Variants of a minibinder against molybdopterin-guanine dinucleotide biosynthesis protein A

The target was molybdopterin-guanine dinucleotide biosynthesis protein A from Rhodospirillales.

Target sequence: MAETLEKTETMALGVVLERRRSHSPWQDWTWRPVAVIPGAPPVKGGWRRLREGDDWAHFHAATVPLELYRADTEGYRLNLSQDPPRLWVALRPDDAAEPGALVPFFVTASAHECEVYQISGHETVETVPMPPEVLALVRDFVDQHHVDVPFEKRERKRHHPDGPRRPGPDRTPDR

Starting binder: GLRRRLRSNLRRLERIRAAEPSPETRRELREVVRDVVPIMMRRPAFQPSAILIAQYFDDGDDAGAVQIAINAVRALLR

Here is the predicted structure of the unmutated complex.
């Protein structure tokens, strides 16, 4: 069987989007993520409509993997110290889903991993609460893999991983 | 108590996941969903998962409902 080169942990997360009627003359609807659902199946054949009210609706729009990396345990640890811990969801326009819709494509437990998407101008990054299933996974992962490293002078690192679906060469060591 | 009910429902969910779908597994899943979803709905952090479990079950997608429920019940037991 194929080997996981970095010994990552992974969990599928369904992303729930809220569509809400906008009062802006530039668009009819706004979109934002409101929750993630551990263990949700892949989305096939279009978004699944969930709850709705007079001016809003919720959709299961995508299921994306959450991946945890040993190199990022300090970011996860800092996140866990917040009340409540968060997950970052990156979204991009999706011409096929609904007019003006955003589709989730990346979720992370580390704020640092989303910096490239916040700078690009093409993606939106929002947070949702970390659900209990993910909290347990992240806490266990940090307990297992985090090693405190004494501070010493360090060169600046590149913070631009290439592509959201893999860490990319931009995660090079300090050089 | 509650933990015993949750452990029992977890064993049922795992059995349903391993079994071939049948009217009997569908009926048993209905009982599990009726027991577990109200427990989850009383806890705000679990409400989104509870809603999706119920929707998958109502749509007849038992495998999806089962997998979400297993994850949630394991978390409730921690």
């Amino acid at each position: 069987m194929a080997e996981t080169l970095e010994k990552t942990e992974t969990m599928a997360l369904g992303v729930v989007l809220e569509r809400r009627r906008s009062h802006s003359p530039w668009q009819d609807w706004t979109w934002r993520p409101v929750a993630v659902i551990p263990g949700a199946p892949p989305v096939k054949g279009g978004w699944r409509r969930l709850r709705e009210g007079d001016d809003w609706a919720h959709f299961h729009a995508a299921t994306v993997p959450l991946e945890l990396y040993r190199a990022d345990t300090e970011g996860y640890r800092l996140n866990l110290s917040q009340d409540p811990p968060r997950l970052w969801v990156a979204l991009r326009p999706d011409d096929a889903a609904e007019p003006g819709a955003l589709v989730p494509f990346f979720v992370t437990a580390s704020a640092h991993e989303c910096e490239v998407y916040q700078i690009s101008g093409h993606e939106t990054v929002e947070t949702v609460p970390m659900p209990p299933e993910v909290l347990a996974l992240v806490r266990d992962f940090v307990d297992q893999h985090h090693v405190d490293v004494p501070f010493e002078k360090r060169e600046r690192k590149r913070h631009h991983p290439d592509g959201p679906r893999r860490p990319g060469p931009d995660r090079t060591p300090d050089r | 108590g509650l933990r015993r009910r949750l452990r029992s429902n977890l064993r049922r969910l795992e059995r349903i996941r391993a079994a071939e779908p049948s009217p009997e597994t569908r009926r048993e899943l209905r009982e599990v969903v009726r027991d577990v979803v109200p427990i989850m709905m009383r806890r705000p952090a679990f409400q989104p998962s509870a809603i999706l479990i119920a929707q998958y079950f109502d749509d007849g997608d038992d495998a999806g409902a089962v997998q979400i429920a297993i994850n949630a019940v394991r978390a409730l037991l921690r």

Nobody measured binding here; every structure and outcome came from a prediction model.

1. With asparagine in place of the binder's Asp59, predicted binding went down. Asp59, on helix 3, had formed a salt bridge with the target's Arg48, which asparagine only grazed, and the binder's Pro48 also lost contact with target Ala35. Asparagine is similar in size but neutral, so the missing charge was the likely cause. The starting design remained the template, the best design so far, on which the next candidate was built.

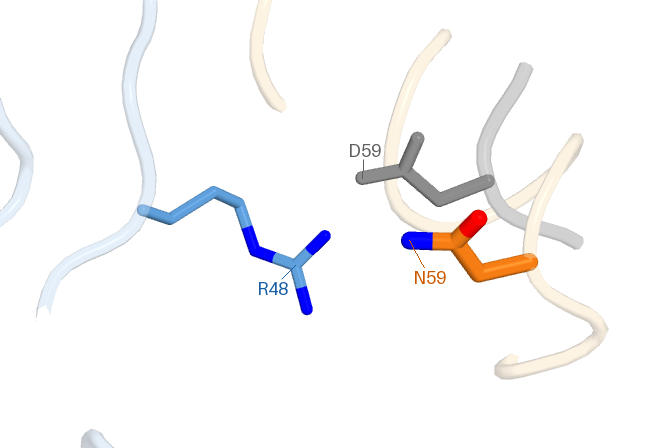
Asparagine (orange) in place of Asp59 (gray), with the target's Arg48 (blue). Here and below, any dashes link polar atoms that lie close in one sampled model; the text follows the consensus of the predictions, so the two can differ.

2. What histidine in place of Ile68 produced was far weaker predicted binding. From helix 4, the isoleucine had rested against the target's Ile37 and Ala40. A polar ring may suit that nonpolar patch poorly, but this candidate could not be placed reliably on the target, so there were no new contacts to test the idea.

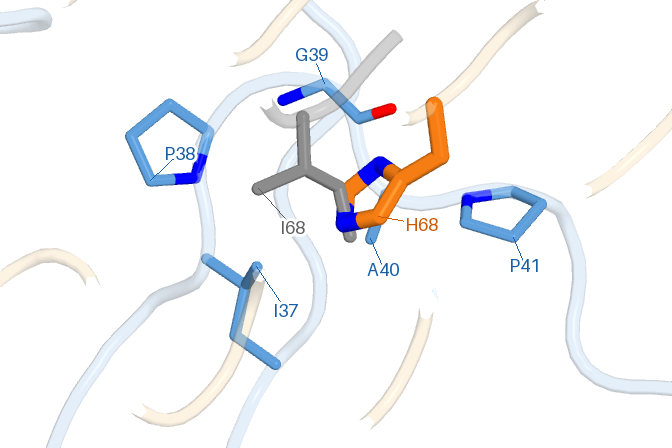
Histidine in place of Ile68, with target residues Ile37 through Pro41.

3. When we introduced tyrosine in place of Phe46, we saw tighter binding in the prediction. Both rings, on helix 3, lay against the target's Pro132. Tyrosine adds a hydroxyl, but no new hydrogen bond appeared, and the contacts left the gain unexplained. This candidate became the template.

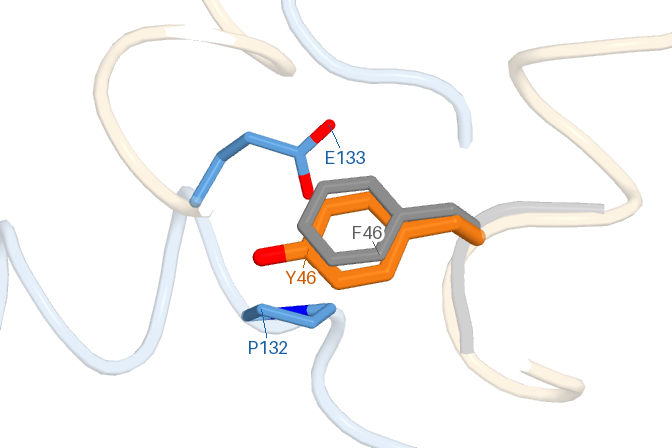
Tyrosine in place of Phe46, with the target's Pro132 and Glu133.

4. For methionine in place of Ser49, the forecast was a binder far looser than the template. The small helix 3 serine had only skimmed the target's Ile37, Pro38 and Glu133, whereas methionine pressed against the first two. Helix 4 gained contacts with target Gly39 and Pro41, but its Ile68, Asn71 and Ala75 lost their packing against Ile37, Pro38 and Pro132, respectively. The longer side chain may have crowded its neighbours out of position.

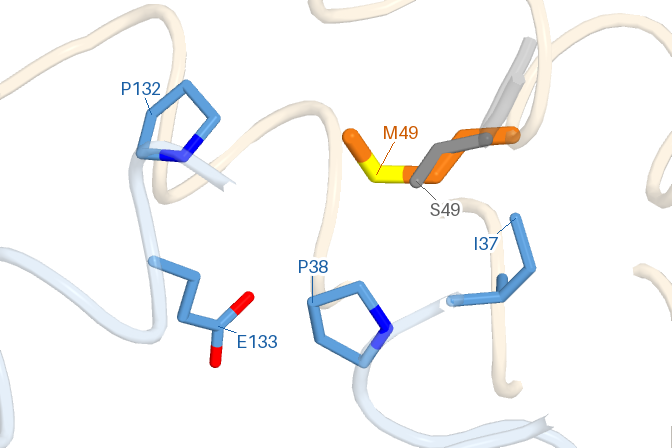
Methionine in place of Ser49, with the target's Ile37, Pro38, Pro132 and Glu133.

5. With phenylalanine in place of Ile68, computed binding fell sharply. The isoleucine had fitted against the target's Ile37 and Ala40, but this candidate yielded no trustworthy arrangement of the complex. Since phenylalanine is nonpolar, size or shape seemed a better explanation than polarity alone for the results with both rings.

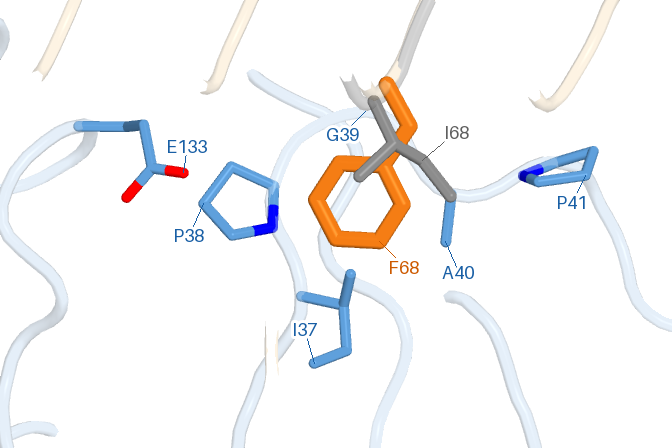
Phenylalanine in place of Ile68, laid onto the earlier design's pose, with target residues Ile37 through Pro41 and Glu133.

6. Asparagine in place of Ala75 produced tighter modelled binding. The helix 4 alanine had touched the target's Pro132 and Glu133. Asparagine kept the Glu133 contact and hydrogen-bonded to the backbone of Pro132, which a methyl group cannot do and which plausibly helped. Elsewhere, binder Tyr56 settled against target His60 and binder Gln67 bonded to the backbone of target Gly39, while helix 4 traded packing against Ile37 and Pro38 for Pro41. The change joined Tyr46 in the template.

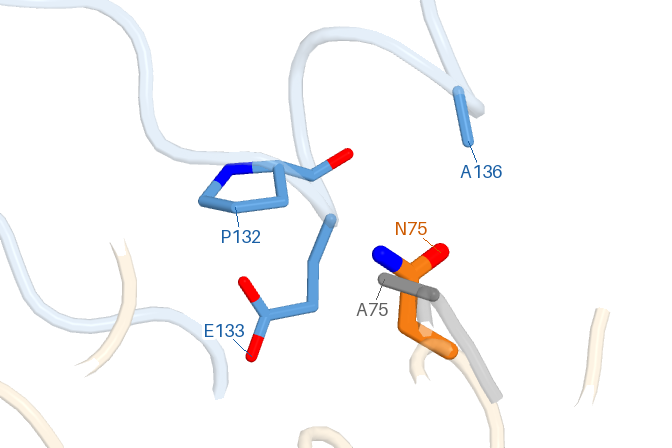
Asparagine in place of Ala75, with the target's Pro132, Glu133 and Ala136.

7. When we put serine in place of Asp59, the prediction showed much looser binding. Aspartate had both leaned on the target's Arg48 and formed a salt bridge with it; serine offered only a hydrogen bond. As with asparagine, a neutral polar group was apparently no substitute for the charge pair.

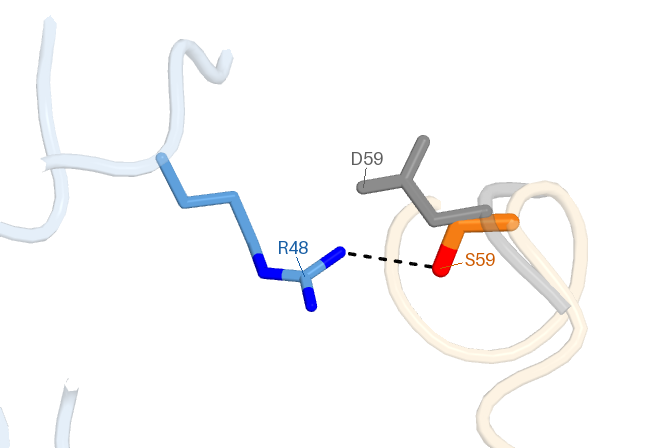
Serine in place of Asp59, with the target's Arg48.

8. The candidate with aspartate in place of Ile51 was expected to bind more loosely than the template. This helix 3 isoleucine had lain along the target's Arg51. Aspartate kept that contact and added a salt bridge, so the contacts alone did not account for the loss. Perhaps stripping water from the carboxylate cost more than the bridge repaid.

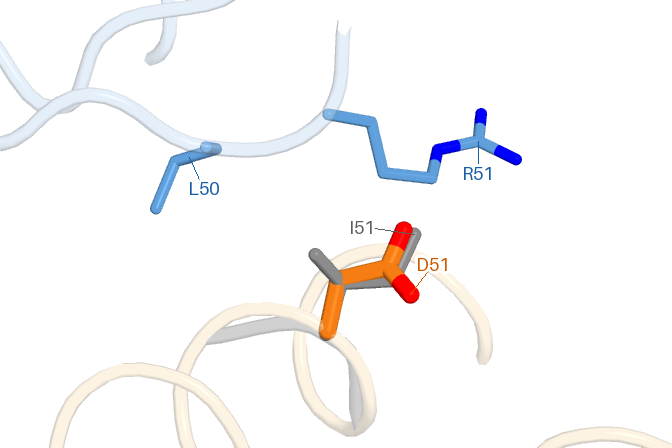
Aspartate in place of Ile51, with the target's Leu50 and Arg51.

9. With glutamate in place of Asp59, predicted binding dropped. The salt bridge to the target's Arg48 survived, but neither residue 59 nor the binder's Gln55 still packed against that arginine, and the binder's Gln67 lost its backbone bond to target Gly39. Charge was seemingly only part of the requirement, with the shorter reach of aspartate fitting better.

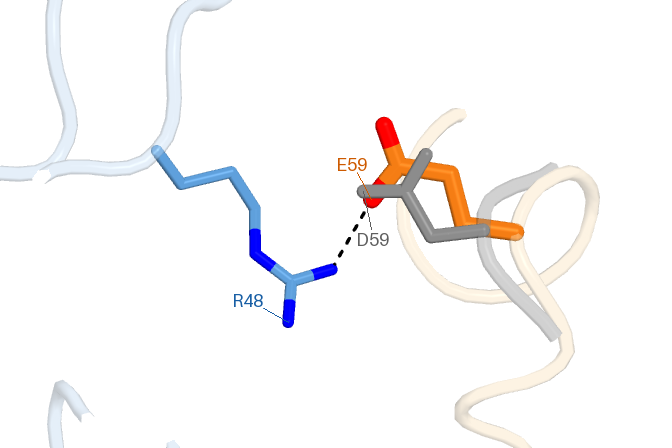
Glutamate in place of Asp59, with the target's Arg48.

10. What tyrosine in place of Gln67 gave was far weaker computed binding. The helix 4 glutamine had touched Gly39, in a target loop, and hydrogen-bonded to its backbone. Tyrosine kept the touch without the bond, and the binder's Tyr56 stopped packing against target His60. A flexible amide probably suited this stretch of backbone better than a bulky ring.

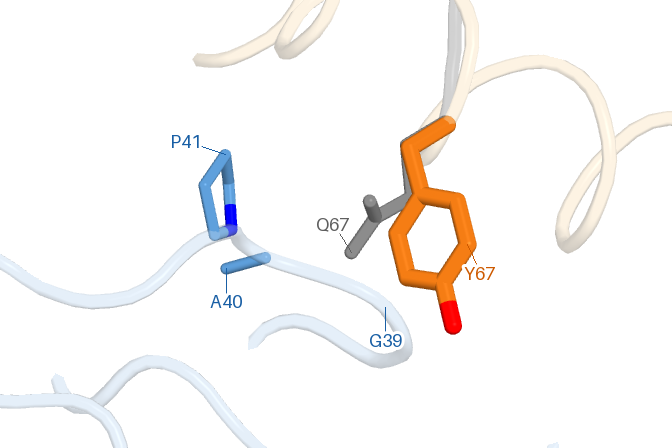
Tyrosine in place of Gln67, with the target's Gly39, Ala40 and Pro41.

11. On introducing valine in place of Pro48, we saw much looser binding in the model. The proline, in helix 3, had sat against the target's Ala35, whereas valine met Ile37. Further along the helix, amid other shifts, Gln55 lost its packing against target Leu50 and Tyr56 lost its contacts with target His60. Proline's compact, rigid ring may have helped set how the helix lay across the target's strands.

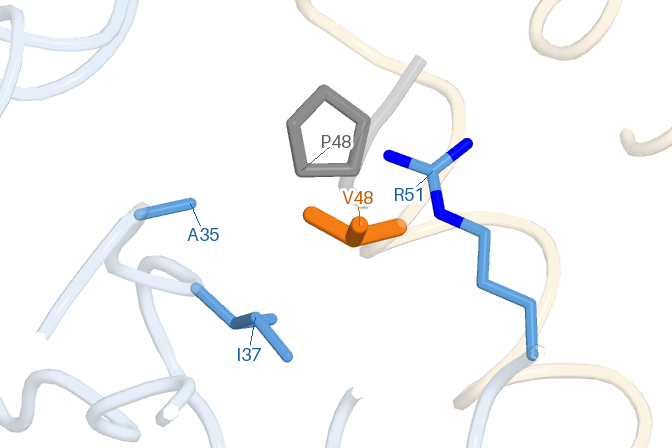
Valine in place of Pro48, with the target's Ala35, Ile37 and Arg51.

12. For leucine in place of Tyr56, the prediction was a binder tighter than the template. The helix 3 tyrosine had contacted the target's Pro41, Arg48 and His60, with a hydrogen bond to the last. Leucine kept only Pro41; the binder's Asp61 also lost a salt bridge to Arg48, and its Gln67 left target Gly39. In return, the binder's Tyr46, Pro48 and Ile51 gained packing against target Glu133, Ile37 and Leu50, respectively. The smaller side chain may have let the helix settle better, and it was carried into the template.

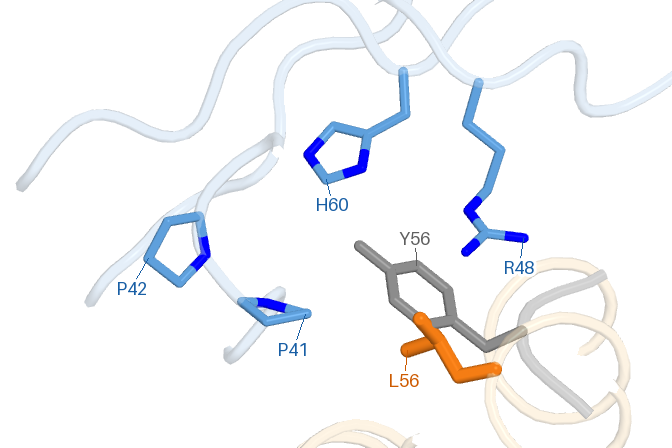
Leucine in place of Tyr56, with the target's Pro41, Pro42, Arg48 and His60.

13. With serine in place of Arg78, predicted binding stayed about where it was. The arginine, at the binder's tail, had touched the target's Ala136 and formed a salt bridge with Asp140, while serine made no lasting contact. A bridge at a presumably mobile, exposed chain end may be worth little. The template kept its arginine.

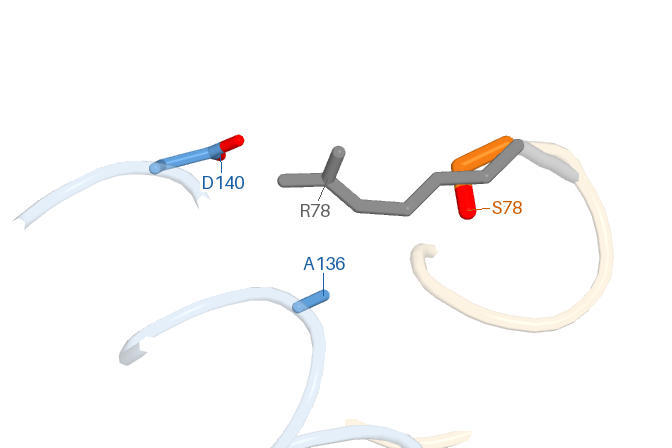
Serine in place of Arg78, with the target's Ala136 and Asp140.

14. Valine in place of Asn71 left modelled binding essentially unaltered. The helix 4 asparagine had only brushed the target's Pro38, Gly39 and Glu133. Valine nestled against Pro38 and Glu133, and its neighbours gained contacts with the target's loop, but the binder's Ile51 came away from target Arg51. Gains and losses may have cancelled, and the change was not kept.

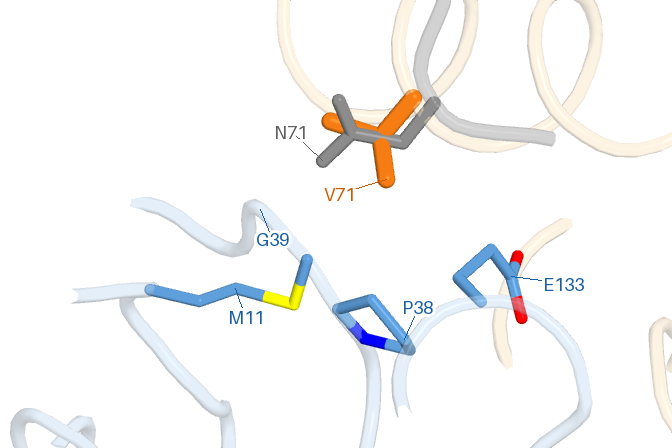
Valine in place of Asn71, with the target's Met11, Pro38, Gly39 and Glu133.

15. When we put phenylalanine in place of Ile68, now on the template carrying Leu56 and Asn75, we saw looser predicted binding. The ring reached the target's Gly39 and Pro41 as well as isoleucine's partners, Ile37 and Ala40. However, binder Leu52 lost target Leu50, and binder Gln55 lost hydrogen bonds to target Arg48 and the Arg49 backbone. Extra bulk on helix 4 apparently disturbed helix 3, and Ile68 stayed.

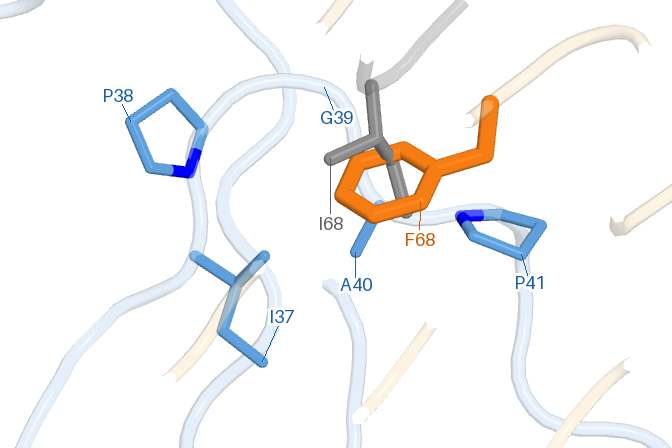
Phenylalanine in place of Ile68, with target residues Ile37 through Pro41.

The best design overall was candidate 12, with tyrosine in place of Phe46, leucine in place of Tyr56 and asparagine in place of Ala75. Its interface was modelled with confidence, and it was predicted to bind far better than the start.

Final binder: GLRRRLRSNLRRLERIRAAEPSPETRRELREVVRDVVPIMMRRPAYQPSAILIAQLFDDGDDAGAVQIAINAVRNLLR

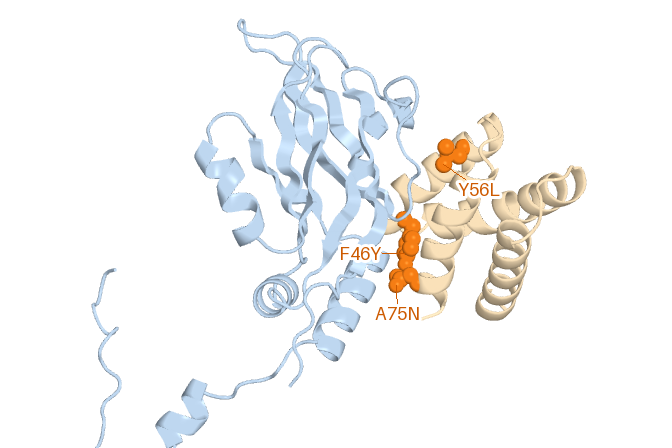
The whole final complex, with the target in pale blue, the binder in pale orange and the side chains that differ from the start as orange spheres.

What the predictions favored was a core of modestly sized nonpolar side chains. The binder's Pro48, Ile51, Leu52, Leu56 and Ile68 covered the target's Ala35, Ile37, Ala40, Pro41, Leu50 and Arg51. On one flank, target Arg48 was best served by aspartate at binder position 59, with the binder's Gln55 hydrogen-bonding to that arginine and the adjoining backbone. On the other, target Pro132 and Glu133 favored tyrosine at binder position 46 and asparagine at 75, although the asparagine's backbone hydrogen bond was absent from the final model. Binder positions 71 and 78 each tolerated the one alternative tried.

Within the binder, the predictions argued against rings at 68, tyrosine at 67, a long side chain like methionine at 49, valine at 48, aspartate at 51, and neutralizing or lengthening the acid at 59. They favored side chains that let both helices sit well against the target, even when another residue made more contacts of its own.